The target was a lipoprotein from Asticcacaulis, or possibly one domain of it, and the binder was a miniprotein of 87 residues. Every structure and binding effect described here was predicted by computer, and none was measured in a laboratory.

Target sequence: MTARILTAALLLGLAACASAPAPHASASDGARRWPLTEAETCDMIVQVAKQVGEGPFDADIKREGSRGIDCSAQLKAAGLAIFPASRMNAPNVQISVQDRGWVFHEPRFTDDTEAVIQMDFLCRGLCGHGEEVTIRLQDGGWKIVKRHQTWIS

Starting binder sequence: NNLEEFIKALRENKDNVFEIYREYRDKIKKEFPGWQIHVTKDFLLIKKPDGSYLFVPLDGKPPIYLPKEKEEDVRELMRKHGLPPFQ

This is the structural model for those sequences.
């Protein structure tokens, strides 16, 4: 629902002021604007997490050069298991299945209907891997359309 | 040794580096306990238990030894490539 609104409205609204002849500027009243709010980012992350698998997931979505986005409320509301990735490095923590999980980086849009997300599966002892997923707005939701590995430990 | 075989296999199979690592992972971990390893399509990065590093480009350039004192350069490399920190 939220993701569906993001796609169609944002594209048309942003183009209105440029140099386009008779653009779809009148559609800007429903347009989603870049960048997304934190709540909108969390909604996208929840949709992606559901497609990735069981989790658990770090609720702190990583942003380059700034503090992350806290998606704990949205992940919990979706019934998704949460772990803090910081526990991976805590001394004297007994290793268990809950000492592994996915960490998301902030989505990077390649156009109004497509974004890429770096996802890292971390586990104590460096047995993880990283993936980049491409997501596309389809049928009112964000769908993973491509997944490729970027690193392994 | 298994490291030399592993590096050769990675360089000869750049389109399949992650599969190659999965084939070698147990051997490498057994022969070099305590080594921490990141594999990407472009390089192999190793942290040894003494805190030093080995950086192995997969484009044919020679491996680079980085002593413990170069940790910040390695951290920047990992940050640039989205790699998790070593433990």

The target's site included a strand running from Gln149 to Ile152, followed by the terminal Ser153. It also took in Asp120, Leu122 and Cys123 on another strand, the loop from Arg124 to Cys127, and Glu64 and Met88. All substitutions were in the binder. Each variant was made from, and compared with, the best design so far, called the template.

## Variant 1: Met78

With p.Met78Leu, predicted binding was essentially unchanged. Neither side chain held a steady contact with the target from this spot in the binder's third helix, so one hydrophobic residue apparently served as well as the other. The starting design remained the template.

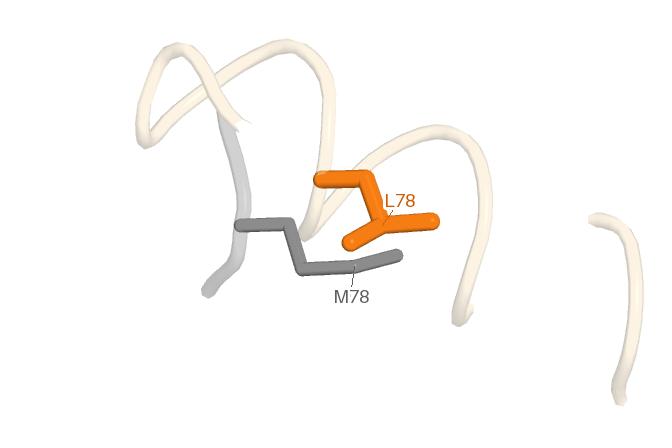
The site of p.Met78Leu, with no target residue near enough to draw; close-ups show the old side chain in gray, the new one in orange and target residues in blue. Here and below, any dashes link polar atoms that lie close in one sampled model; the discussion ignores those that don't recur across predictions.

## Variant 2: Phe18

The substitution p.Phe18Leu gave a poorer predicted binder and was dropped. From the binder's second helix, Phe18 had rested against the target's Gln149, Thr150, Trp151 and Ile152. With leucine, no reliable pose emerged. Leucine is hydrophobic too, so the loss suggested that this stretch needed the breadth of a flat ring.

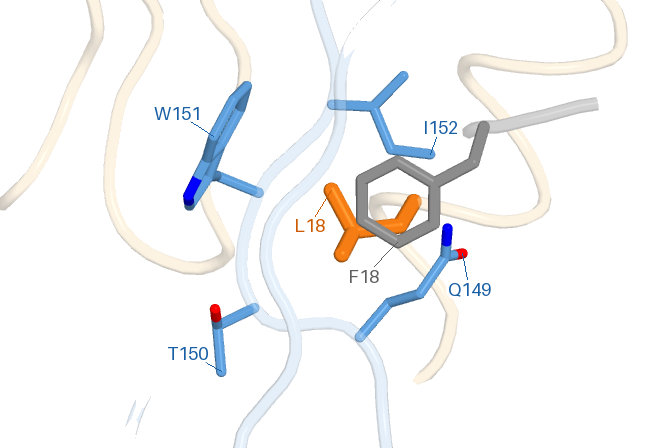
The p.Phe18Leu substitution beside target Gln149, Thr150, Trp151 and Ile152.

## Variant 3: Pro84

Next, p.Pro84Ala left predicted binding about where it was, and the template stayed. In a binder loop, Pro84 had touched the target's Leu122 and Trp151. Alanine kept only Trp151, which the binder's His38 now also touched. A small side chain seemed sufficient here.

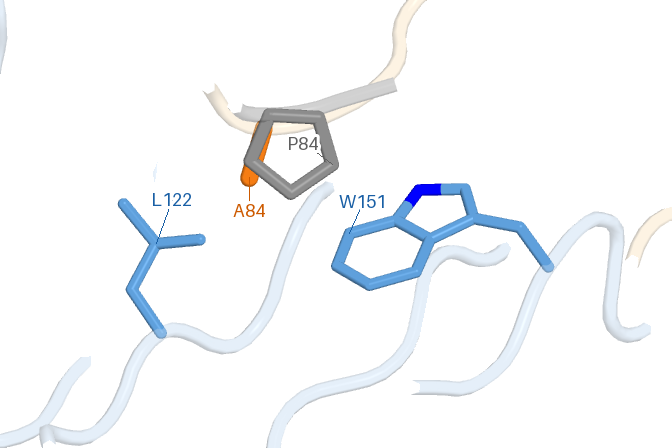
The p.Pro84Ala substitution with target Leu122 and Trp151.

## Variant 4: Pro84

At the same position, p.Pro84Met made a far poorer predicted binder and was discarded. Proline's fit against the target's Leu122 and Trp151 gave way to a complex that could not be modelled with confidence. Since alanine had been tolerated, methionine's length was a likelier problem than the loss of proline's rigidity.

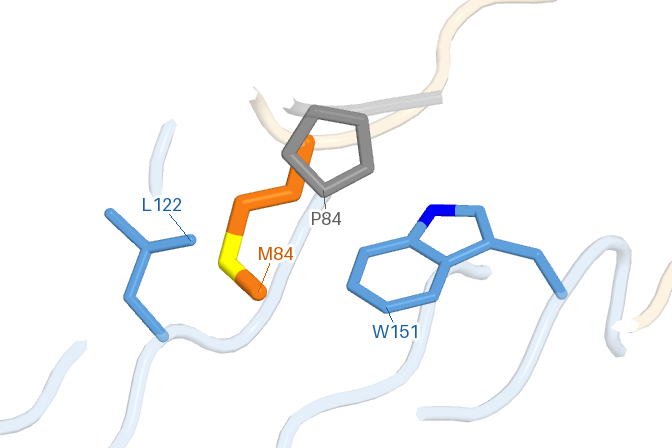
The p.Pro84Met substitution with target Leu122 and Trp151.

## Variant 5: Phe18

A much poorer predicted binder came from p.Phe18Ile, so phenylalanine stayed. The ring's packing along the target's Gln149 to Ile152 gave way to an uncertain pose. Like leucine, isoleucine lacks a broad face. It also branches next to the backbone, which suits a helix less well and may explain the larger loss.

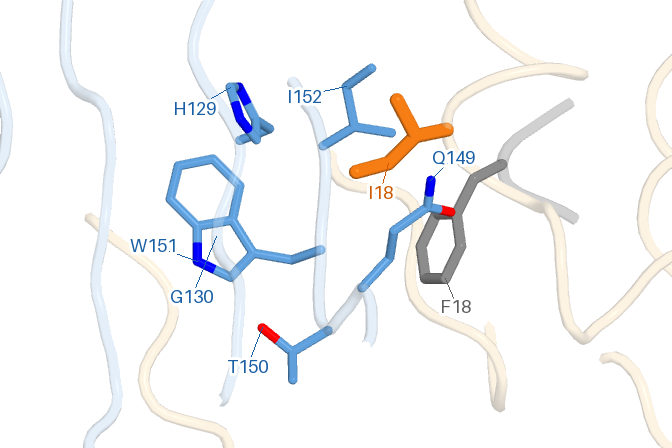
The p.Phe18Ile substitution among target His129, Gly130 and Gln149 to Ile152.

## Variant 6: Tyr21 and Val39

The pair p.Tyr21Glu/p.Val39Ala was a far poorer predicted binder and was not kept. Tyr21, in the binder's second helix, had lain against the target's Ile152 and Ser153. Val39, in its first strand, had packed against Ile152 and shared a backbone hydrogen bond with it. The variant had no dependable pose. Both substitutions plausibly stripped hydrophobic cover from Ile152, but their effects could not be separated.

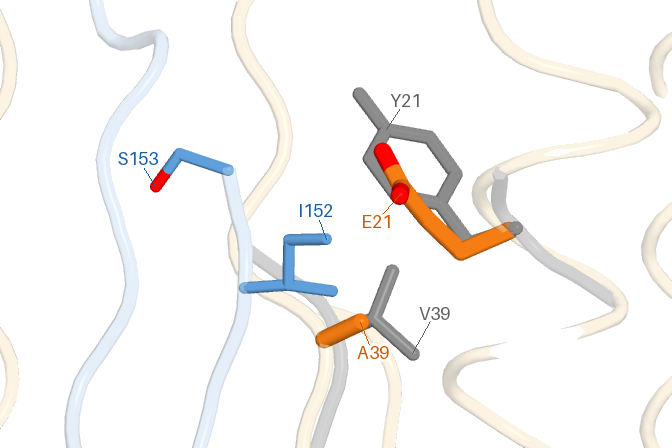
The p.Tyr21Glu/p.Val39Ala variant laid onto the earlier design's pose, with target Ile152 and Ser153.

## Variant 7: Tyr65

With p.Tyr65Asp, the design became a better predicted binder, and this variant took over as the template. The position lay in the binder's fourth strand, where neither tyrosine nor aspartate made lasting contact with the target. The contacts did not explain the gain.

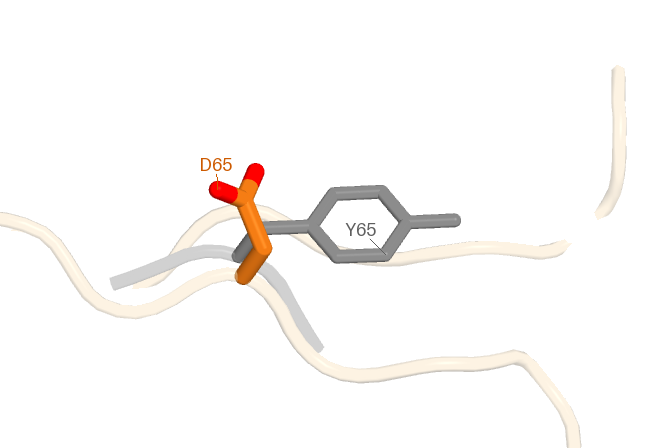
The site of p.Tyr65Asp, with no target residue near enough to draw.

## Variant 8: Ile46

Predicted binding hardly moved with p.Ile46Val, which was not adopted. This substitution trimmed one carbon from a side chain in the binder's second strand. Neither residue engaged the target steadily, consistent with the neutral result.

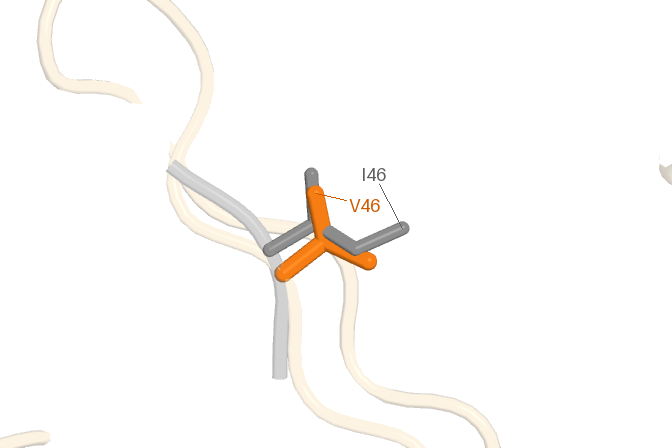
The site of p.Ile46Val, with no target residue within drawing range.

## Variant 9: Phe18

The variant p.Phe18Asp was a far poorer predicted binder, and the template stood. In place of the ring lying along the target's Gln149 to Ile152 came a short, charged side chain, and no trustworthy pose was found. Aspartate offers little nonpolar surface and would probably be costly to bury near the target's Trp151 and Ile152.

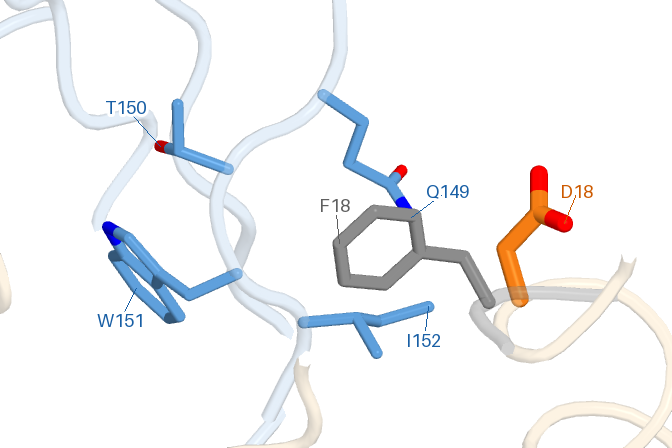
The p.Phe18Asp substitution beside target Gln149 to Ile152.

## Variant 10: Phe18

Another substitution here, p.Phe18Arg, produced a much poorer predicted binder and was set aside. The binder could no longer be placed confidently on the target strand that phenylalanine had covered. Arginine is large, but also flexible and charged, so size alone seemed insufficient. Together, the results at this position pointed to a need for an uncharged aromatic face.

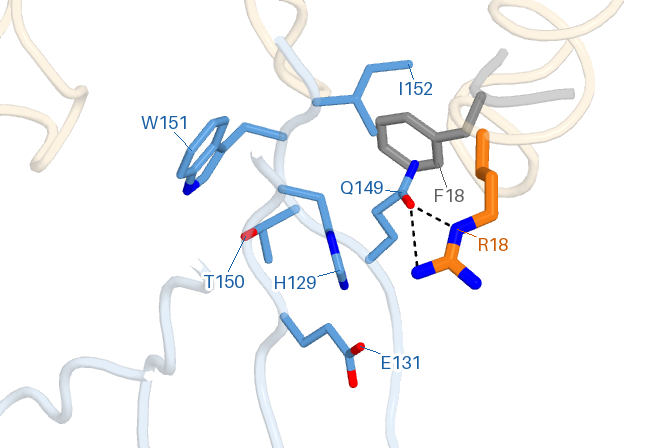
The p.Phe18Arg substitution among target His129, Glu131 and Gln149 to Ile152.

## Variant 11: His38

The substitution p.His38Lys yielded a better predicted binder, which became the template. His38, in the binder's first strand, had formed a hydrogen bond with the target's Ser153, whereas lysine only grazed Trp151, Ile152 and Ser153. The pose shifted: the binder's Lys29 now met the target's Leu126, its Gln36 lost that contact, and its Pro84 reached the target's Asp120. The gain may have come from this reseating, and the histidine's hydrogen bond was evidently dispensable.

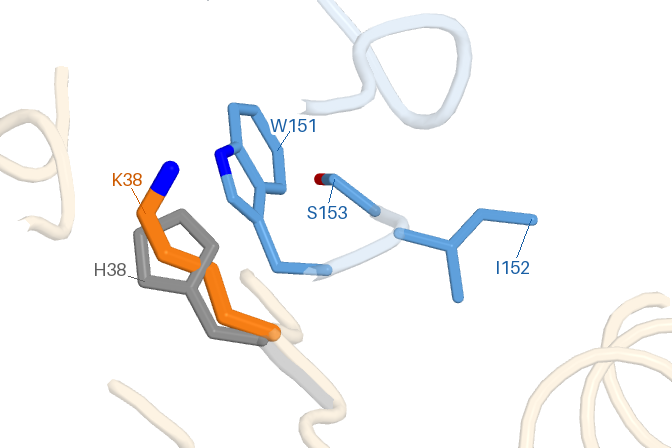
The p.His38Lys substitution, with the old binder laid onto the new pose beside target Trp151, Ile152 and Ser153.

## Variant 12: Arg22 and Leu83

Together, p.Arg22Gly/p.Leu83Phe made a far poorer predicted binder, and neither went forward. Arg22, in the binder's second helix, had hydrogen-bonded to the target's Gln149 and leaned on Ile152. Leu83, in a binder loop, had sat against the target's Trp151. The variant's pose was unreliable. Glycine removes a side chain and tends to weaken helices, while phenylalanine might have crowded the tryptophan. Either or both could have been responsible.

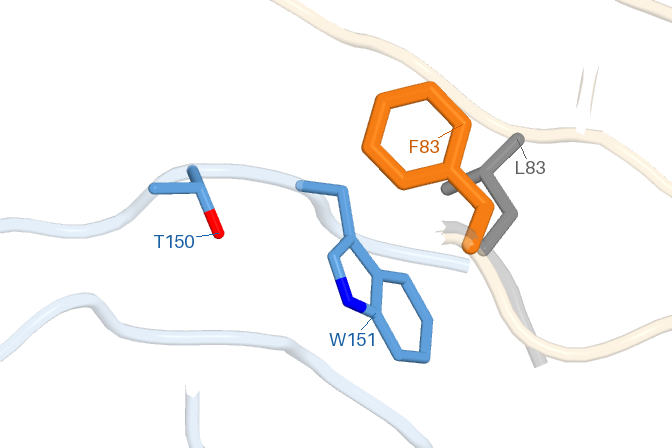
The p.Leu83Phe substitution with target Thr150 and Trp151.

## Variant 13: Tyr21

A poorer predicted binder resulted from p.Tyr21His, so tyrosine was retained. Histidine touched the same target residues, Ile152 and Ser153, and the contacts alone did not account for the drop. Its smaller, more polar ring may have covered the isoleucine less effectively.

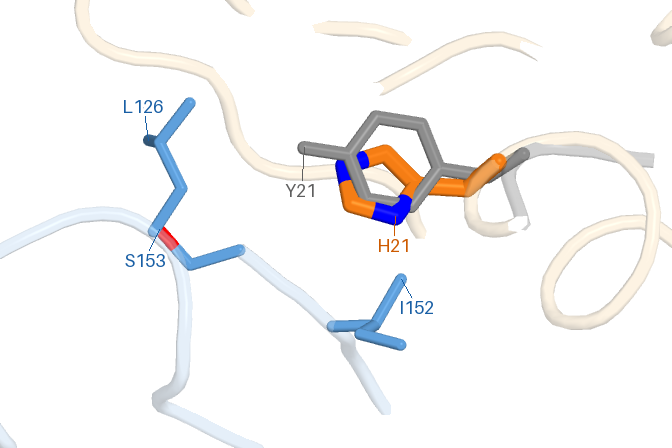
The p.Tyr21His substitution with target Leu126, Ile152 and Ser153.

## Variant 14: Phe6 and Trp35

The combination p.Phe6Leu/p.Trp35Tyr was a better predicted binder and replaced the template. Position 6, in the binder's first helix, had no steady target contact before or after. Position 35, in a binder loop, merely brushed the target's Leu126 as either tryptophan or tyrosine. These contacts left the gain unexplained, and neither substitution could be credited alone.

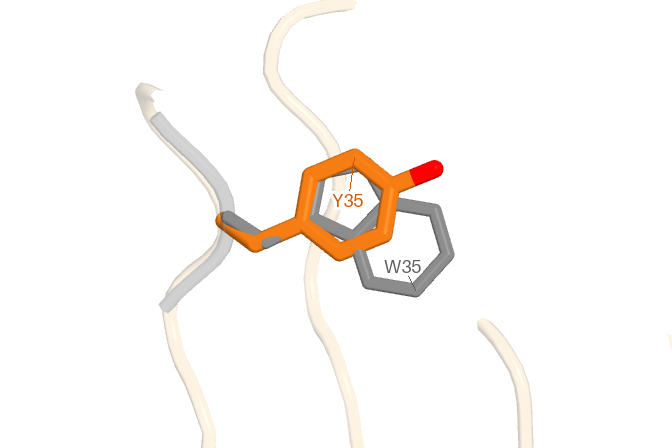
The site of p.Trp35Tyr, with no target residue close enough to draw.

## Variant 15: Tyr21 and Thr40

With p.Tyr21Leu/p.Thr40Asp, the design was a poorer predicted binder, and the template was kept. Leucine preserved tyrosine's contacts with the target's Ile152 and Ser153. In the binder's first strand, Thr40 had only skimmed the target's Thr150 and Trp151, while aspartate pressed against Trp151.

Elsewhere, the binder's Arg25 gained packing against the target's Cys127 and a hydrogen bond to the Gly128 backbone, and its Ile28 reached the target's Leu126. However, the binder's Val39 stopped packing against Ile152, and its Gln87 lost a hydrogen bond to the target's Cys123 backbone. Thinner cover on Ile152 or a charge beside Trp151 might have outweighed the new contacts, but neither substitution was tested alone.

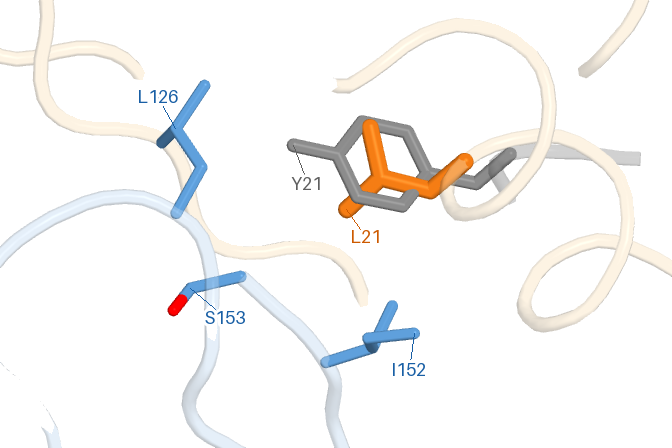
The p.Tyr21Leu substitution with target Leu126, Ile152 and Ser153.

## Variant 16: Tyr21

The variant p.Tyr21Trp was neither a better nor a poorer predicted binder, and the template stayed. Tryptophan kept tyrosine's packing against the target's Ile152 and Ser153, reached Leu126, and added a hydrogen bond to the Ser153 backbone. The position appeared to accept another large aromatic ring, though the extra contacts brought no clear benefit.

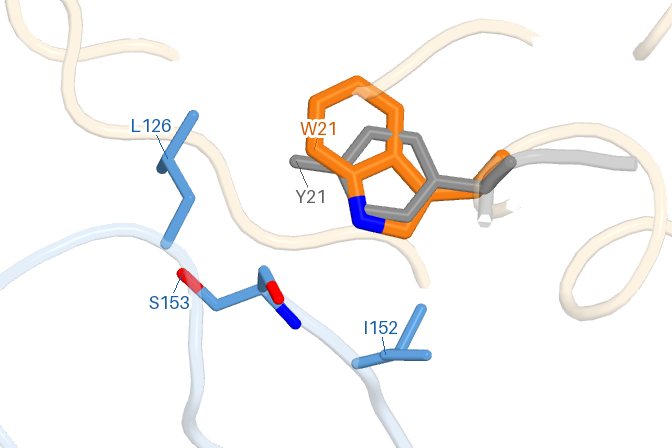
The p.Tyr21Trp substitution with target Leu126, Ile152 and Ser153.

## The final design and its interface

The best design was variant 14, carrying p.Phe6Leu/p.Trp35Tyr/p.His38Lys/p.Tyr65Asp. It was a far better predicted binder than the starting design, with a confidently modelled interface.

Final binder sequence: NNLEELIKALRENKDNVFEIYREYRDKIKKEFPGYQIKVTKDFLLIKKPDGSYLFVPLDGKPPIDLPKEKEEDVRELMRKHGLPPFQ

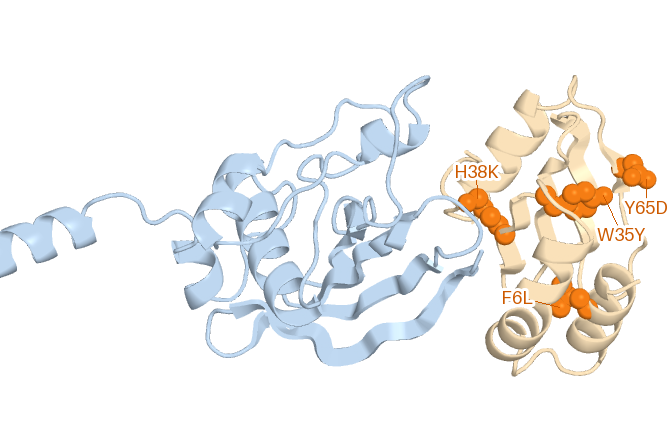
The final complex, with the target in pale blue, the binder in pale orange and side chains that differ from the start as orange spheres.

The predictions favored a binder built around the target's terminal stretch, Gln149 to Ser153. The binder's Phe18, Tyr21, Arg22 and Val39 gathered around Ile152, with Arg22 also hydrogen-bonding to Gln149. Backbone hydrogen bonds joined the binder's Ile37 and Val39 to Ser153 and Ile152, respectively, while its Leu83 and Pro84 covered Trp151. Around this core, the binder's Arg25, Lys29 and Ile37 met the target's Leu126, and Arg25 hydrogen-bonded to the backbones of Leu126 and Ser153. The binder's Arg79 formed a salt bridge with the target's Glu64, and its Gln87 bonded to the Cys123 backbone, although neither position was varied.

For binder side chains, the predictions favored phenylalanine at 18, a large aromatic such as tyrosine or tryptophan at 21, compact proline or alanine at 84, and lysine over histidine at 38. They also supported keeping Arg22, Val39, Thr40 and Leu83, though these were changed only in paired substitutions. Asp65 and the pairing of Leu6 with Tyr35 were favored for reasons the contacts did not reveal. The choices to avoid, by these predictions, were aliphatic or charged residues at 18, histidine at 21, a long side chain like methionine at 84, and probably anything that thinned the hydrophobic cover on the target's Ile152.